# Side-chain changes in a minibinder against a response regulator receiver

The target was a response regulator receiver from Magnetospirillum gryphiswaldense.

Target sequence: MTEHVFALPECWRSWTLGLRQGHASSIDFPWTFSGRVKERAVAVNKTVLLVDDSRVARMMTRKMIETDRPGWQVVEAATGEEALEVYSRVLPDFVIMDVNMPGMGGLEATKRLKAVYPQAVVTLLTANIQDPVREQAEEMGVGFMSKPVRGDVLMAFLSVDEE

Starting binder sequence: QNNSSEESKKILEKLKKMAEAMIEYLKKFAEKHGIPEEKIQEYIEAFKEIRETNNVEYLDQYVFVFDDAFETLEELAQ

Predicted structure:
């Protein structure tokens, strides 16, 4: 058992080679693109609030932000209730809000946030881009994107107030 | 149930088994290389999530965590 554990990197590489050769066409590897830090005329460090009940989902999105926006701050929340609390203390420049969370959920959390802070810049994340979620996002004046988070879509959102 | 759903479940089951192994691997690797536990704790918690989940919609993120963990361990061991 111990000896097998130390061979784990080799097992991982061997198994994922099959996935990357197209065996599982339903899996996209967005972190493997060769993106680089984009240069901008004026660099202003911003703060992003990531809201998702999945630690794994937050880790990937945080890595994307830190890679493309070095110096920006990323704060996290695991629930809609926590997101409202964190927002009131931090006043982040951007909010990335997962729709499907236990409890309040992202739609209700966003509605409450916009009621108190109409200037909040929010995008909703969903695994299913059904018309009702899109319509509700439009009614609240917030963004909308699908999961898994794509780097180009994420960076476009994070650039929305630079015009 | 369709073939892509069944394939995703098979991929998830493999990831869950590997996540179980990764928790032990991380602790032993950190001990062997003198890496402070706090530097790997986030990965331990992430692999616990993967071990316990039935959600196939996060497969890309689960694969990312494995890749990121191995890269981070290599950097910390230098």
């Amino acid at each position: 058992m111990t000896e097998h554990v130390f061979a784990l990197p080799e097992c991982w590489r061997s198994w994922t080679l099959g996935l990357r050769q197209g065996h599982a066409s339903s899996i996209d590897f967005p972190w493997t693109f060769s993106g680089r830090v984009k240069e901008r005329a004026v660099a202003v460090n911003k703060t992003v609030l990531l809201v998702d009940d999945s630690r794994v989902a937050r880790m990937m999105t945080r890595k994307m932000i830190e890679t493309d926006r070095p110096g920006w701050q990323v704060v996290e929340a695991a629930t809609g209730e926590e997101a409202l609390e964190v927002y009131s203390r931090v006043l982040p420049d951007f909010v990335i809000m997962d729709v499907n969370m236990p409890g309040m959920g992202g739609l209700e959390a966003t509605k409450r946030l916009k009621a108190v802070y109409p200037q909040a810049v929010v995008t909703l994340l969903t695994a299913n881009i059904q018309d009702p979620v899109r319509e509700q996002a439009e009614e609240m004046g917030v963004g909308f994107m699908s999961k898994p988070v794509r780097g180009d879509v994420l960076m476009a959102f994070l650039s929305v107030d630079e015009e | 149930q369709n073939n892509s759903s069944e394939e995703s479940k098979k991929i998830l089951e493999k990831l869950k088994k590997m996540a179980e192994a990764m928790i032990e691997y991380l602790k032993k690797f950190a001990e062997k290389h003198g890496i402070p536990e706090e530097k790997i704790q986030e990965y331990i918690e992430a692999f616990k999530e993967i071990r316990e989940t039935n959600n196939v919609e996060y497969l890309d993120q689960y694969v990312f965590v494995f890749d990121d963990a191995f890269e981070t361990l290599e950097e910390l061991a230098q």

All structures and outcomes described here were computed predictions, with no binding measurements behind them.

Round 1. The change M18L was made in the first helix of the starting binder, where methionine lay against the target's C11 and W12. The variant scored level with the starting design, which remained the reference. Leucine kept W12 and exchanged C11 for W15, suggesting that one hydrophobic contact made up for the other.

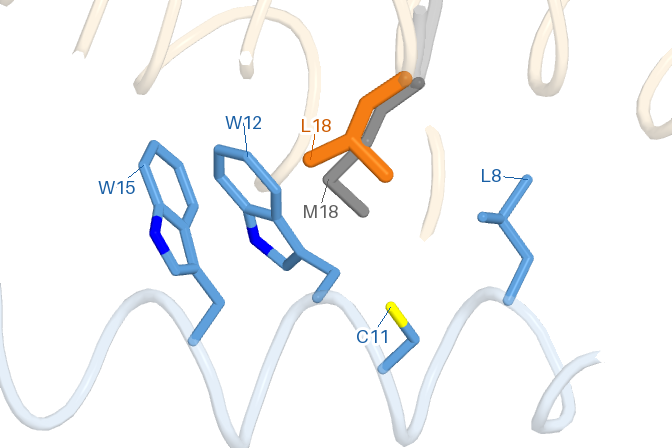
M18L beside target L8, C11, W12 and W15, with the old side chain in gray, the new one in orange and target residues in blue. The close-ups each come from a single predicted structure, whose polar contacts are dashed; the discussion ignores those that don't recur across predictions.

Round 2. In the binder's second helix, Y43Q replaced a tyrosine that rested on target M59. Predicted affinity was lower, and the change was dropped. Glutamine only grazed M59, and binder I50, Y58 and D60 lost interactions elsewhere. A broad aromatic ring probably covered the methionine better than a flexible, polar amide could.

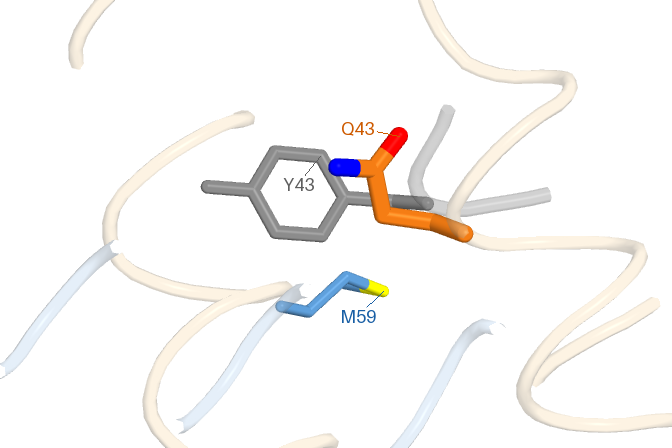
Y43Q with target M59.

Round 3. Binder E57, in the loop before the third helix, touched target A127 and was changed to tyrosine. E57Y scored about the same as the reference and was not kept. The ring merely brushed target P148, while binder I11 and D60 lost contact with target I27. The added aromatic surface apparently found little to cover.

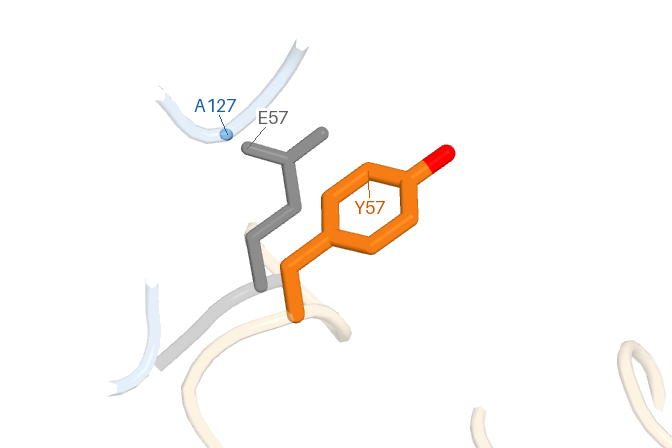
E57Y near target A127.

Round 4. M22F put a ring in the binder's first helix, where methionine had met target L8. The variant scored below the reference, so methionine stayed. Phenylalanine still reached L8, but binder F70 no longer did. The more rigid side chain may have crowded its neighbor off a shared patch.

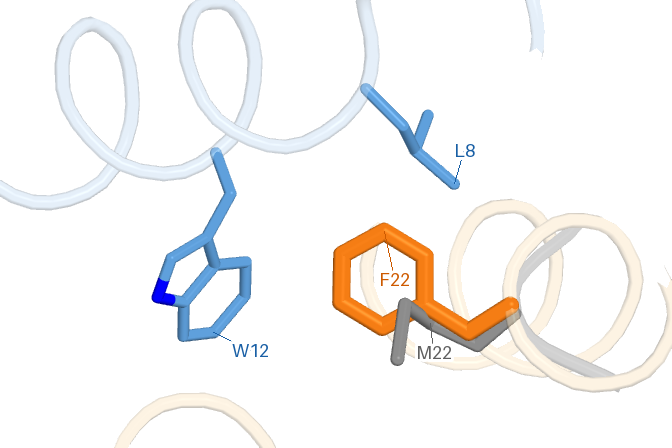
M22F alongside target L8 and W12.

Round 5. Binder L15, also in the first helix, lay against target W12 and W15. With L15I, predicted affinity was essentially unchanged, and the reference stood. Isoleucine, which branches closer to the backbone, held W15 but lost W12. Other binder residues around W12 may have made that loss tolerable.

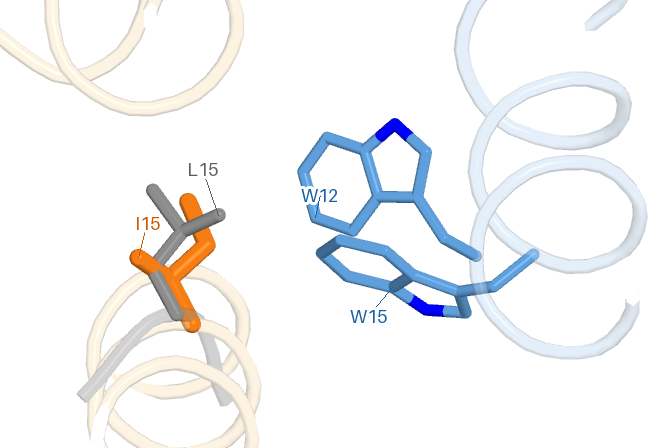
L15I with target W12 and W15.

Round 6. Y62N shortened a side chain in the binder's third helix that had covered target V56. This design scored below the reference and was set aside. Asparagine scarcely reached the valine, and binder Y58 and D60 lost their hydrogen bonds to the target. Those bonds had also vanished without penalty in round 5, so the lost nonpolar packing was the likelier cause.

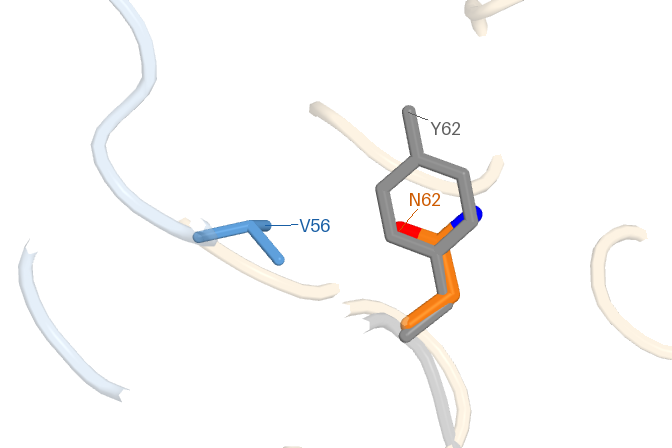
Y62N next to target V56.

Round 7. E49F replaced a glutamate in the binder's second helix that lay against target S54 and V56 and formed hydrogen bonds with S54 and the backbone of R55 and V56. Predicted affinity was far lower, and glutamate was retained. The variant could not be placed reliably on the target. The carboxylate had probably capped the start of a target helix, where exposed backbone NH groups need acceptors that a phenyl ring cannot supply.

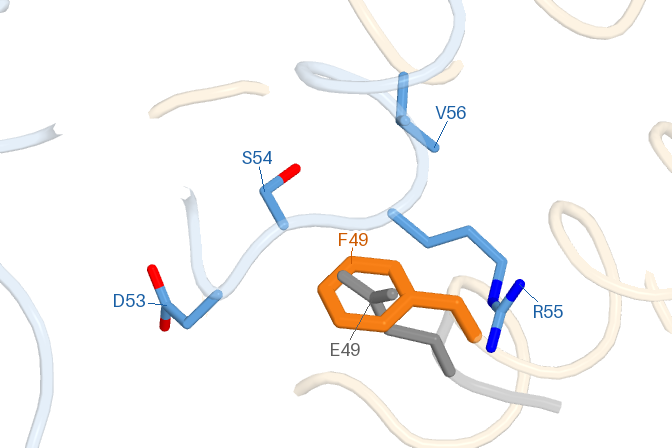
E49F with target D53, S54, R55 and V56.

Round 8. A46Y enlarged a small residue in the binder's second helix that touched target M59. The variant scored below the reference and was discarded. Tyrosine reached target R55, V56 and M59 and formed a hydrogen bond with R62, but binder E42 and Y43 lost their packing on M59, and E45 its packing on R55. The bulky ring seemed to gain its contacts at its neighbors' expense.

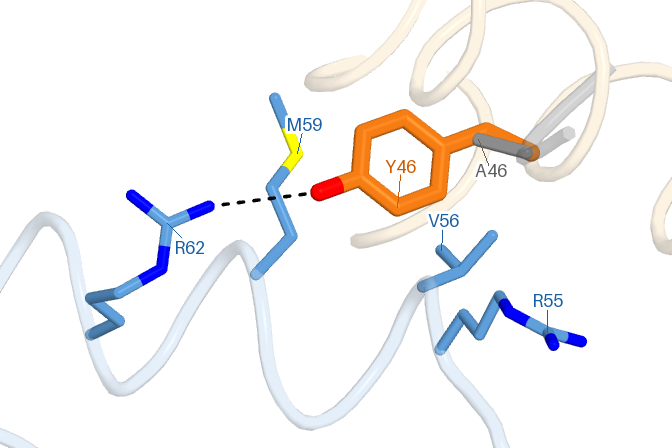
A46Y among target R55, V56, M59 and R62.

Round 9. Q61F replaced a glutamine in the binder's third helix that sat against target A57 and M60. Predicted affinity was higher, and the variant became the reference. Phenylalanine kept those partners and extended to target M64 and P148, while binder E57 and Y58 also settled against P148. The ring probably suited this nonpolar pocket better than an amide, enough to outweigh the loss of hydrogen bonds from binder Y58 and D60.

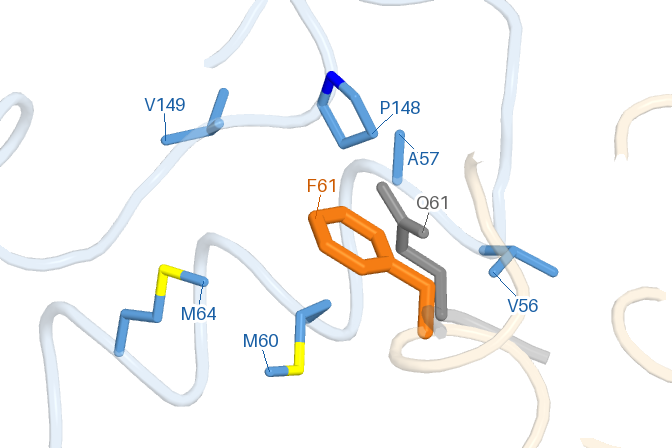
Q61F among target V56, A57, M60, M64, P148 and V149.

Round 10. With F61 in place, E42Q removed a charge from the binder's second helix, where glutamate had touched target R55 and M59 and formed a salt bridge with R62. The variant scored above the reference and replaced it, carrying both changes forward. Glutamine kept only the R55 contact, but binder E45 now formed a salt bridge with R55, and F61 gained target V56. Neutralizing one acid may have let its neighbor pair more favorably with the arginine.

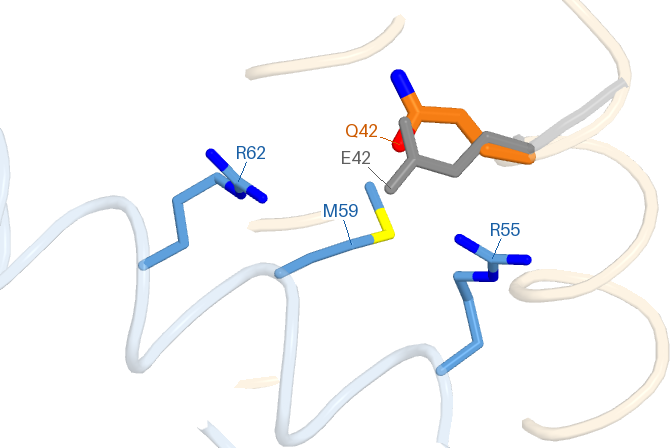
E42Q beside target R55, M59 and R62.

Round 11. Binder Y25, in the first helix, spread across target V5, L8 and P9 before the change Y25N. The resulting design scored far below the reference and was not kept. Asparagine retained only V5; binder A21 also lost target L8, and binder L59 lost target I27. A small polar group was probably unable to cover this hydrophobic stretch of helix.

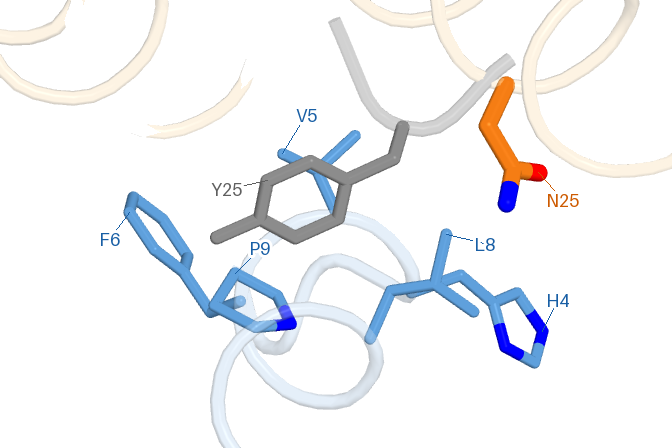
Y25N with target H4, V5, F6, L8 and P9.

Round 12. V63I added a carbon to a residue in the binder's third helix that nestled against target W12, F29 and W31. Predicted affinity hardly moved, and valine stayed. Isoleucine exchanged W31 for target I27, which binder I11 and L59 ceased to touch. The extra bulk appeared to redistribute the packing without improving it.

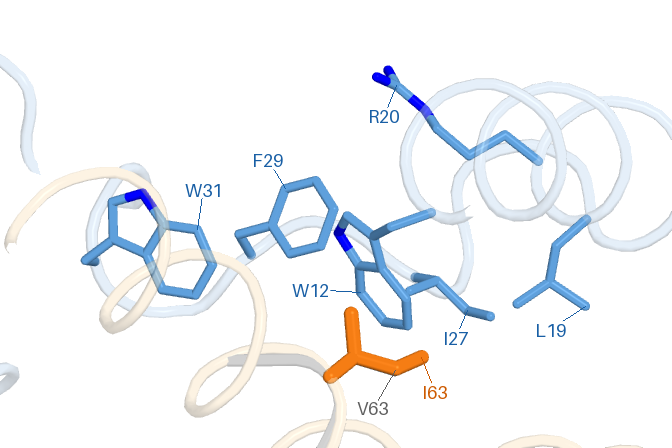
V63I among target W12, L19, R20, I27, F29 and W31.

Round 13. E49L placed leucine where the binder's glutamate had formed hydrogen bonds with target S54 and the backbone of R55 and V56. It scored far below the reference and was rejected. No dependable bound arrangement emerged. Since leucine is much closer to glutamate in size than phenylalanine is, lost hydrogen bonding explained both results better than bulk did.

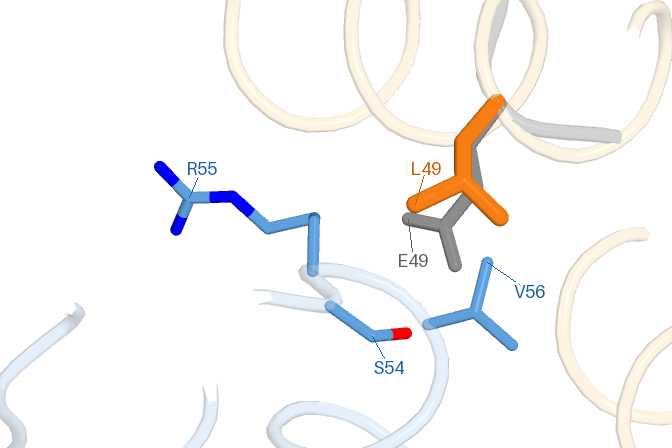
E49L laid onto the earlier design's pose, with target S54, R55 and V56.

Round 14. D67E lengthened an acid in the binder's third helix that both touched target W12 and formed a hydrogen bond with it. The variant scored on a par with the reference, which was retained. Glutamate preserved those interactions and also reached target W31. Either length seemed able to present a carboxylate to the tryptophan.

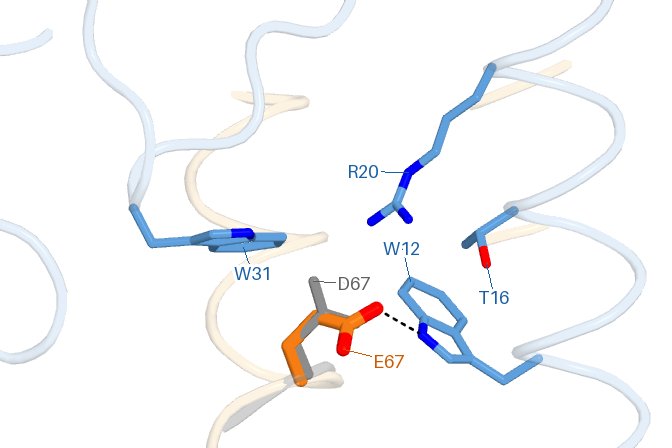
D67E near target W12, T16, R20 and W31.

Round 15. D68E made the same extension at the next binder position, where aspartate had only skimmed target M59. Predicted affinity was about the same, and the change was not adopted. Glutamate made similarly faint contact with target K63, suggesting that neither acid contributed much here.

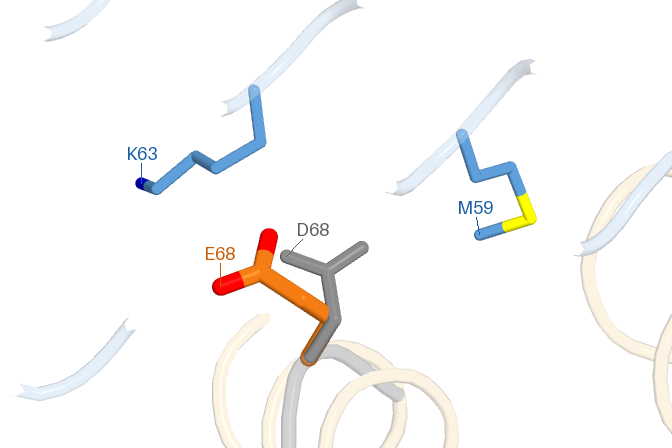
D68E beside target M59 and K63.

Round 16. E49F was tried again, now in the binder carrying Q42 and F61, whose E49 still bonded to target S54 and the backbone of R55 and V56. Predicted affinity was far lower, leaving the reference in place. As in round 7, the variant had no reliable position on the target. The gains elsewhere apparently could not compensate for losing this polar anchor.

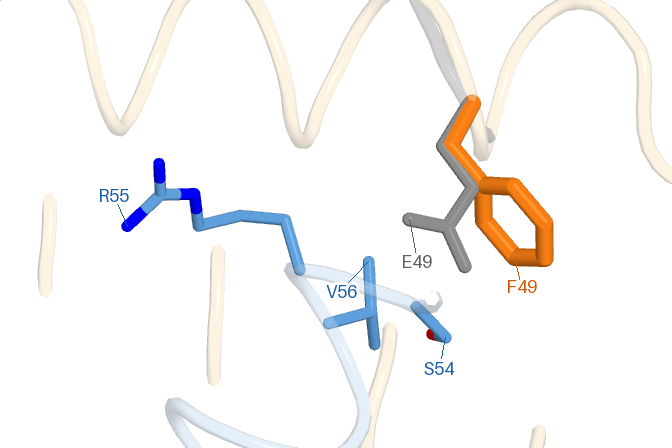
E49F laid onto the earlier design's pose, with target S54, R55 and V56.

The best design overall was the reference from round 10, which combined Q61F and E42Q. It scored far above the starting design, and its interface was predicted with confidence.

Final binder sequence: QNNSSEESKKILEKLKKMAEAMIEYLKKFAEKHGIPEEKIQQYIEAFKEIRETNNVEYLDFYVFVFDDAFETLEELAQ

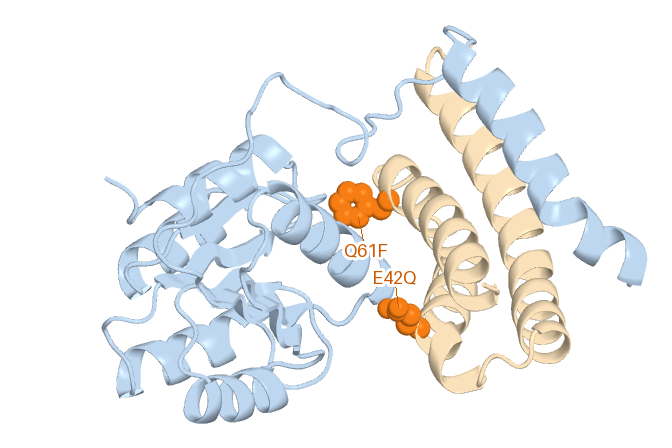
The whole final complex, with the target in pale blue, the binder in pale orange and the side chains changed by E42Q and Q61F as orange spheres.

Taken together, the predictions favored a binder that joined a polar anchor to broad hydrophobic coverage. The anchor was binder E49, whose carboxylate engaged target S54 and the backbone of R55 and V56. Aromatic side chains were preferred over amides on nonpolar patches: binder Y25 on target V5, L8 and P9 above all, along with Y43 on M59, Y62 on V56, and F61 in the pocket around M60, M64 and P148. At binder position 42, neutral glutamine was preferred to glutamate, with E45 nearby to pair with target R55.

Around target W12, W15 and W31, the predictions tolerated similar hydrophobic residues at binder positions 15, 18 and 63, and either acid at 67, without rewarding the swaps. Binder F64 and F70 also lay against hydrophobic target surfaces in the model, but were never varied. The changes to avoid, by these predictions, were hydrophobic replacements for binder E49, small polar replacements for the tyrosines at 25, 43 and 62, and bulky rings at 22 or 46, where neighboring binder residues already covered the target.